Amicyanin binder notes: one nanobody, changed step by step

Amicyanin is a small blue copper protein that carries electrons. The site considered here poses a problem of mixed charge: acidic and basic side chains sit side by side along one strand, so a binder must set the right charge against each. Around them lie oily patches built from proline, tryptophan, valine and leucine, and a loop carrying an aspartate. A charge in the wrong place meets its like, while a purely greasy surface leaves the target's charges unpaired.

Target, amicyanin from Rhodospirillales bacterium TMPK1: MNVKRRTLLLAGAALVAGAATSKAADDTSGDKQVVVIDNHAYLPPDLEVKVGTVVQWVNQDGDEHDVTENKKAFRSPILDKGEEWKRLFDQPGTVEYYCSLHPHMIGKIRVV
Starting binder, a nanobody (VHH): QVQLQESGGGLVQAGGSLRLSCTASGRTFSTYSMGWFRQAPGKDREFVAAIYWNGGSTDNAGSVKGRFTISRDNAKNTVYLQMNSLKPEDTAVYYCAADRVDGTFLERFVDYWGQGTQVTVSS

Both the structures and the outcomes below are computed, predicted from modeled complexes of target and binder, not measured. Residues are numbered sequentially along each chain.

In the starting model, the binder's CDR3 does most of the work. Asp99, Asp102 and Asp111 pair with the target's Lys86 or Arg87, and Arg100 pairs with Glu83. Phe109 covers Lys32, Val54 and Lys86, while Arg108 reaches Asp27. From the other loops, Arg27 meets Glu83, and Thr31 and Trp53 lie against Pro77. This is the first template.

The first design carries p.Arg100Ser + p.Phe105Tyr, both in CDR3. It ranks worse than the template, which stays. Arg100 had a salt bridge to the target's Glu83, packing on Glu83 and Trp85, and a backbone hydrogen bond with Lys86; Phe105 had no steady contact. Neither new side chain is placed reliably. Serine is short and uncharged, so it probably cannot answer Glu83, though the paired change leaves the blame unassigned.

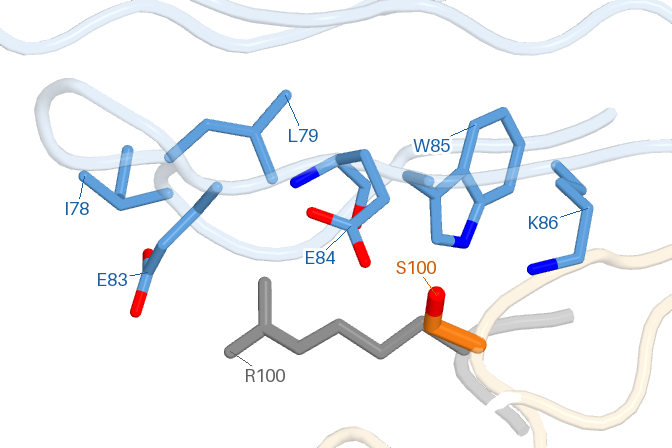
p.Arg100Ser laid onto the earlier design's pose, old side chain gray, new one orange, and target residues including Glu83, Trp85 and Lys86 blue. Only one of the repeated predictions is pictured each time, with dashes for its possible hydrogen bonds; only those that persist from model to model count as bonds in the text.

Next comes p.Val101Gln, the neighboring CDR3 position. The design ranks level with the template, which is kept. Valine packs on the target's Lys86, and glutamine does the same after a shift in pose. The likely reason is that glutamine, though polar, is long enough to cover the lysine chain.

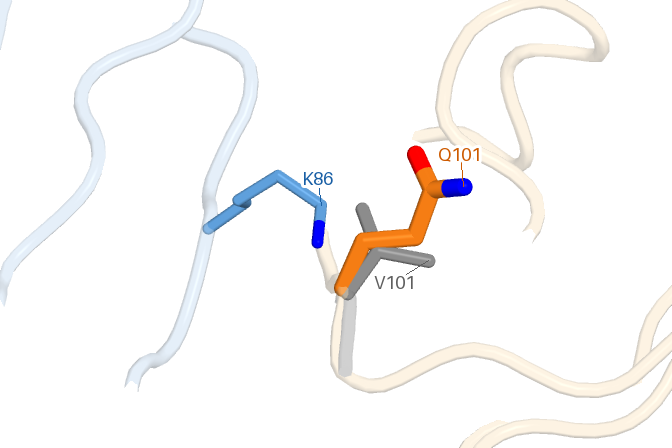
p.Val101Gln beside the target's Lys86.

The replacement p.Arg100Gly returns to the arginine in CDR3. This design is expected to be a weaker binder than the template, and is not carried forward. Glycine has no side chain with which to keep the salt bridge to the target's Glu83 or the packing on Trp85, and its own placement is uncertain. Loss of the positive charge is the plausible cause.

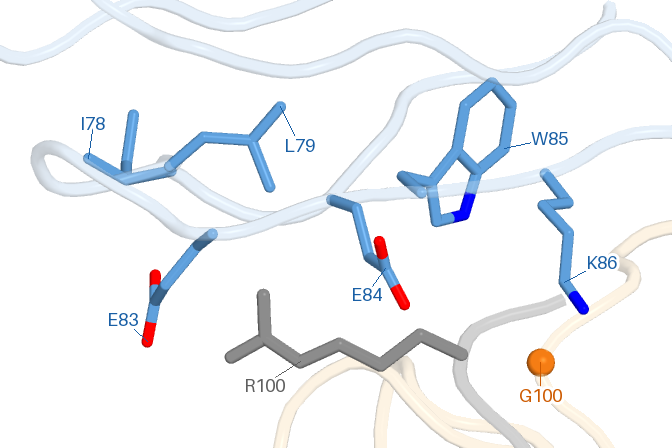
p.Arg100Gly, with the target's Glu83, Glu84, Trp85 and Lys86 among the residues drawn.

In p.Phe109Ile, an aromatic side chain late in CDR3 becomes a smaller, branched one. The predicted ranking is about the same, so the template stands. Phenylalanine packs on the target's Lys32, Val54 and Lys86; isoleucine gives up Lys32 but keeps the other two, and its backbone hydrogen-bonds to Lys86. The binder's Leu106 also gains packing on Leu88. Isoleucine is probably still oily enough for Val54.

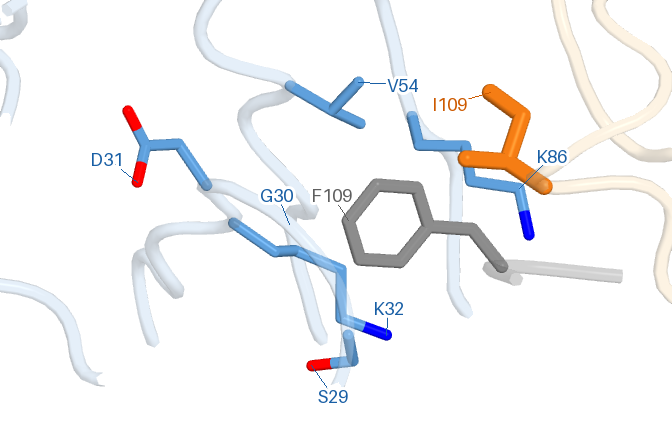
p.Phe109Ile near the target's Lys32, Val54 and Lys86.

With p.Asp102Glu, a CDR3 acid becomes one carbon longer. Again there is no real change in rank, and the template remains in place. Aspartate packs on the target's Trp85, pairs with Arg87 and shares a backbone hydrogen bond with Lys86. Glutamate keeps Trp85 and adds Phe74, but the salt bridge and hydrogen bond disappear from the shifted model. The added packing may offset those losses.

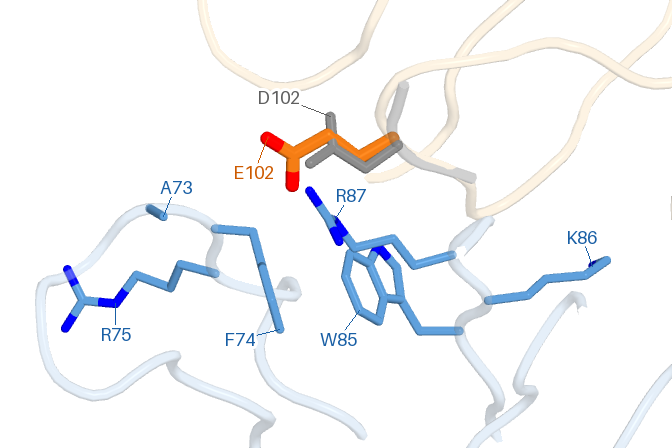
p.Asp102Glu beside the target's Phe74, Trp85, Lys86 and Arg87.

Another design tests p.Arg100Asn. It ranks worse, leaving the template unchanged. Asparagine is polar but neutral, and the model gives it no dependable position in place of the arginine that met the target's Glu83, Trp85 and Lys86. Polarity without a positive charge seems insufficient opposite Glu83.

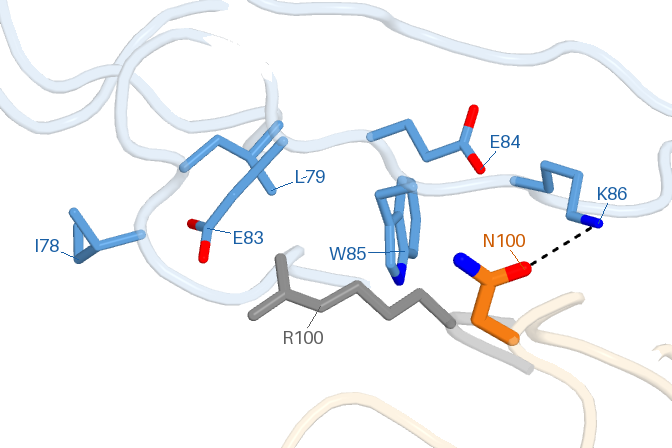
p.Arg100Asn, with target residues including Glu83, Trp85 and Lys86.

The pair p.Thr31Ile + p.Phe109Gly alters CDR1 and CDR3 together. The design is expected to be a weaker binder, and the template is retained. Thr31 packs on the target's Pro77, and Phe109 on Lys32, Val54 and Lys86; neither replacement is placed with confidence. Glycine removes the whole oily side chain at 109, which may matter, but the pair does not separate that loss from the change at 31.

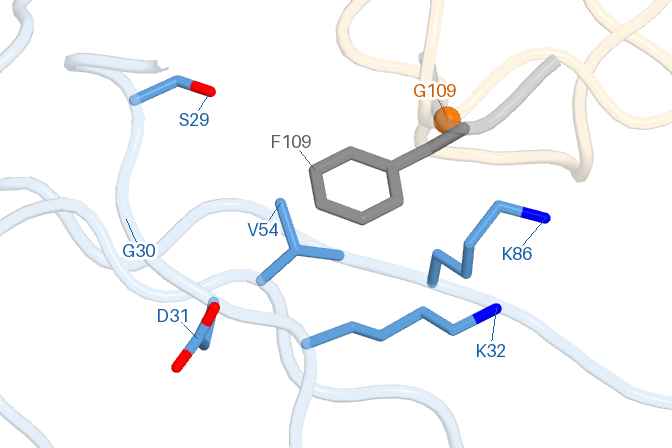
p.Phe109Gly laid onto the earlier design's pose, with the target's Lys32, Val54 and Lys86.

In p.Arg100Tyr, the CDR3 arginine gives way to a large aromatic residue. The design ranks worse than the template, which carries on. Tyrosine has the bulk to pack near the target's Trp85, yet its modeled position is unreliable. Size and aromaticity probably do not make up for the missing positive charge facing Glu83.

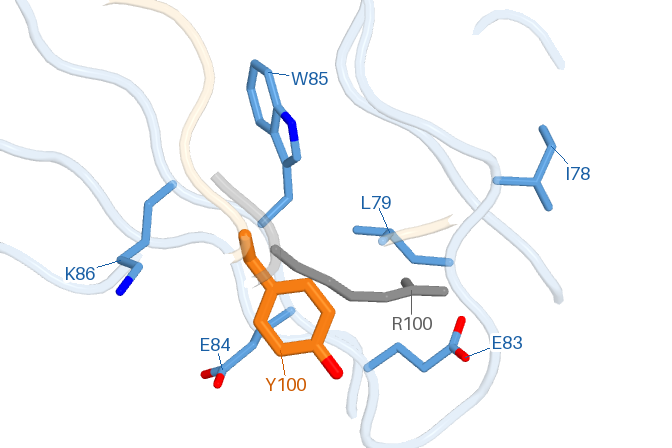
p.Arg100Tyr near the target's Glu83, Trp85 and Lys86.

The replacement p.Phe105Ile sits in the middle of CDR3. This design is expected to be a much stronger binder and becomes the new template. Neither phenylalanine nor isoleucine steadily touches the target. As the pose shifts, the binder's Asp102 packs on Arg87 and the Phe109 backbone hydrogen-bonds to Lys86, while Thr104 loses Leu88. The smaller side chain may let the loop settle differently, but these modest changes do not explain so large a gain.

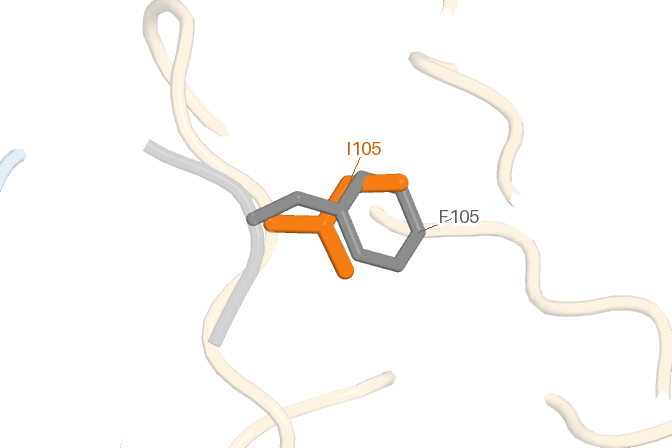
p.Phe105Ile, with the old binder laid onto the new pose and no target residue close enough to be drawn.

On that template, p.Glu107Trp exchanges a CDR3 acid for a large aromatic. The design ranks better and is carried forward. Glutamate had no steady contact; tryptophan packs on the target's Asp27 and its backbone hydrogen-bonds there. The binder's Leu106 also packs on Asp27, the Arg108 backbone bonds to it, and Phe47 reaches Ala25, although Trp53 leaves Ser76 and Pro77. A neutral side chain is likely to suit the neighborhood of Asp27 better than another acid.

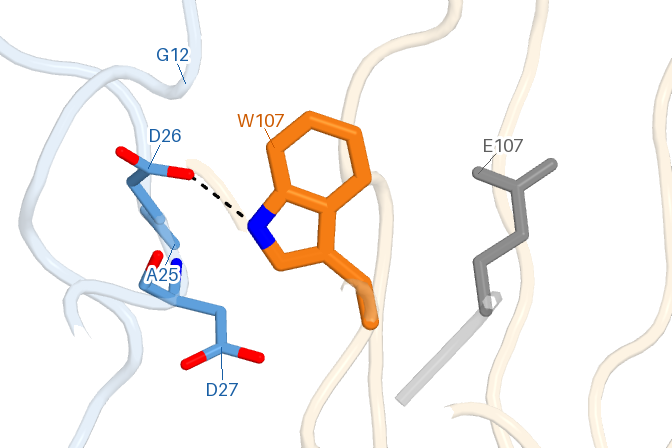
p.Glu107Trp near the target's Ala25, Asp26 and Asp27.

A further CDR3 design carries p.Gly103Arg. It is expected to be a much weaker binder, so the tryptophan-bearing template stays. Neither glycine nor arginine has a steady target contact here, but the modeled pose is different. Arginine is far bulkier and charged, which may disturb the loop; the contacts at this position alone do not account for the drop.

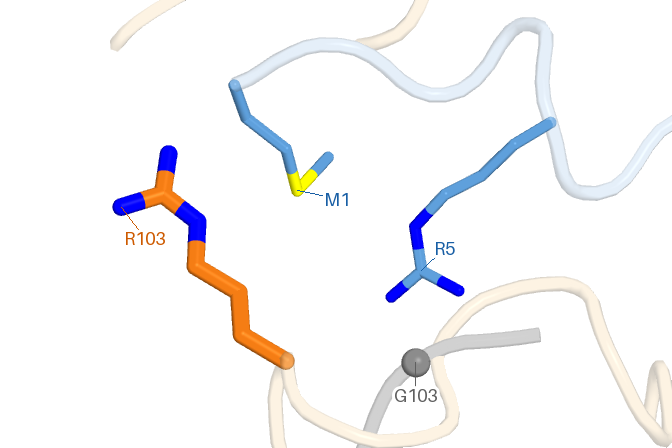
p.Gly103Arg, with the target's Met1 and Arg5.

The next design combines p.Thr28Lys in CDR1 with p.Trp107Tyr in CDR3. It ranks better and becomes the template. Thr28 had no steady contact, whereas Lys28 forms salt bridges with the target's Asp80 and Glu83 and packs on Glu83. Tyr107 has only slight contact with Asp27. Trp53 regains Ser76 and Pro77, while Arg108 loses hydrogen bonds to Asp27 and Ser29. The new positive charge offers a plausible reason for the gain, but the pair does not isolate it.

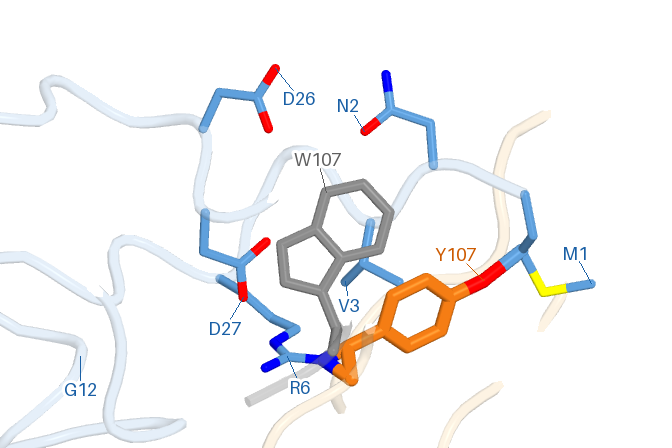
p.Trp107Tyr, with target residues including Asp26 and Asp27.

Two CDR3 changes follow, p.Gly103Arg + p.Arg108Lys. Together they rank about level with the template, which is not replaced. Arg103 pairs with the target's Asp90 but lies against Arg87, a like charge. Lys108 keeps the side-chain hydrogen bond to the Gly30 backbone but loses packing on the target's Thr28. Elsewhere, Arg100 gains Glu84 and Thr104 gains Leu88, while Leu106 loses Val54 and Leu88. Attraction and repulsion around Arg103 may roughly cancel.

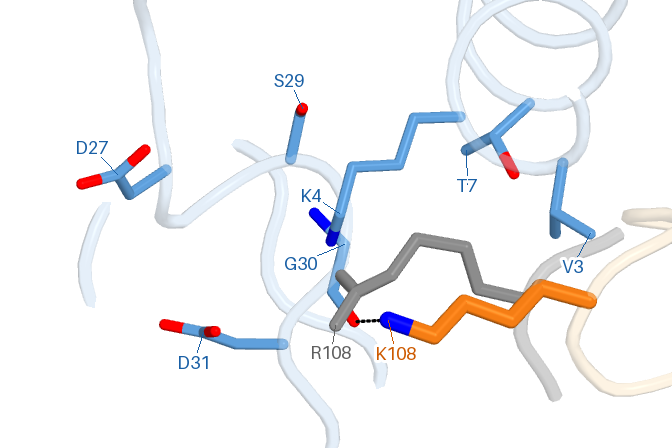
p.Arg108Lys near the target's Asp27, Ser29 and Gly30.

The replacement p.Lys28Ala tests the CDR1 lysine alone. The design ranks worse, and the template keeps its lysine. Alanine makes no steady contact, so the salt bridges to the target's Asp80 and Glu83 are gone. Losing that positive charge beside two acids is the likely reason.

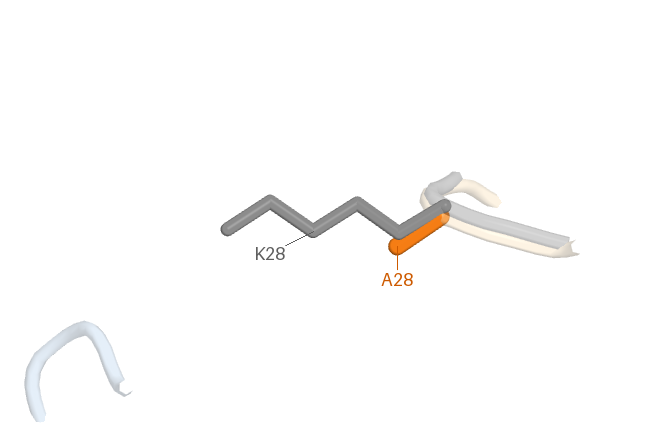
p.Lys28Ala, with the old binder laid onto the new pose and no target residue close enough to be drawn.

With p.Leu106Met, one oily CDR3 side chain replaces another. The design is nevertheless expected to be a much weaker binder, and the template holds. Both leucine and methionine pack on the target's Val54 and Leu88, though the pose shifts. Methionine is more flexible, which may count against it, but the listed contacts do not explain the size of the fall.

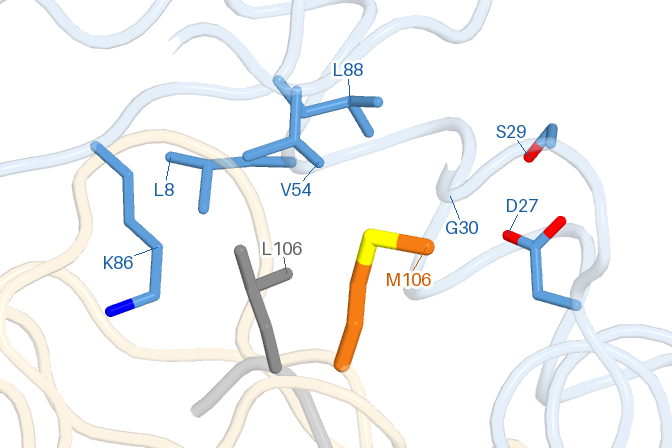
p.Leu106Met beside the target's Val54, Lys86 and Leu88.

The design with p.Lys28Gly + p.Ile105Leu changes CDR1 and CDR3. It ranks far worse, and the template is again unchanged. Gly28 cannot form the lysine's salt bridges to the target's Asp80 and Glu83. Leu105, like Ile105, touches nothing steadily, but Leu106 loses Val54 and Leu88, and the Phe109 backbone loses its bond to Lys86. The missing charge probably contributes; the share due to leucine is unknown.

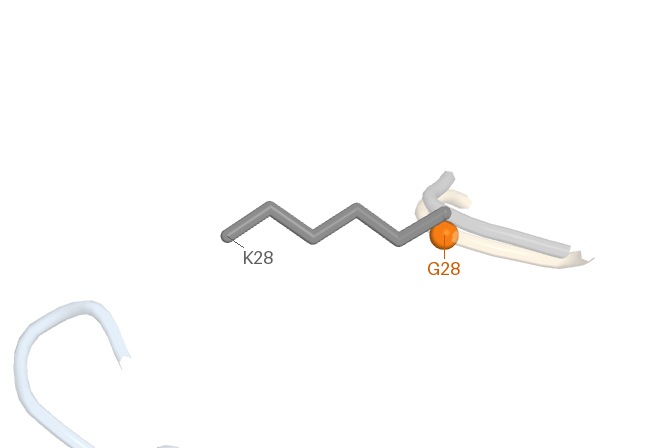
p.Lys28Gly, with the old binder laid onto the new pose and no target residue close enough to be drawn.

The overall best design is therefore the start with p.Thr28Lys + p.Phe105Ile + p.Glu107Tyr. It is expected to be a much stronger binder than the start, though its modeled interface earns only moderate confidence.

Final binder: QVQLQESGGGLVQAGGSLRLSCTASGRKFSTYSMGWFRQAPGKDREFVAAIYWNGGSTDNAGSVKGRFTISRDNAKNTVYLQMNSLKPEDTAVYYCAADRVDGTILYRFVDYWGQGTQVTVSS

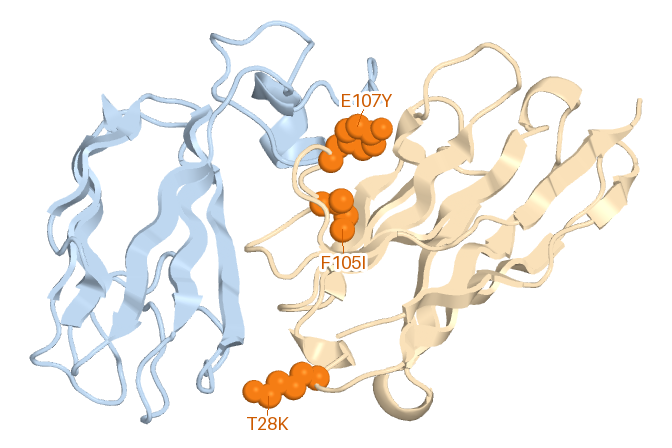
The whole final complex, target pale blue and binder pale orange, with the side chains that differ from the start as orange spheres.

What the predictions favor, then, is a binder that matches this target's charges one by one. Opposite Glu83 they favor a positive side chain: Arg100 outranks every neutral replacement tried, small, polar or aromatic, and Lys28, which also reaches Asp80, outranks alanine. Opposite Lys86 and Arg87, the final model places acids at 99, 102 and 111. Only 102 was varied, and there glutamate does about as well as aspartate.

The oily contacts are less uniform. Near Val54 and Lys86, position 109 accepts phenylalanine or isoleucine; glycine there appears only in a losing pair, so its own cost is uncertain. Position 106 favors leucine over methionine, for reasons the contacts leave open. Position 101 tolerates valine or glutamine against Lys86.

Position 105 shows that a residue without steady target contact can still matter. Isoleucine is strongly favored over phenylalanine, while leucine and tyrosine were tried only in company. Near Asp27, a neutral aromatic at 107 looks preferable to glutamate, though tyrosine's merit relative to tryptophan is not isolated. Arginine at 103 is a risk: alone it ranks far worse, yet with Lys108 on a later template it is neutral. The main things to avoid are removing the positive charges that face Glu83 and assuming that a similar side chain, or one away from the target, is a harmless change.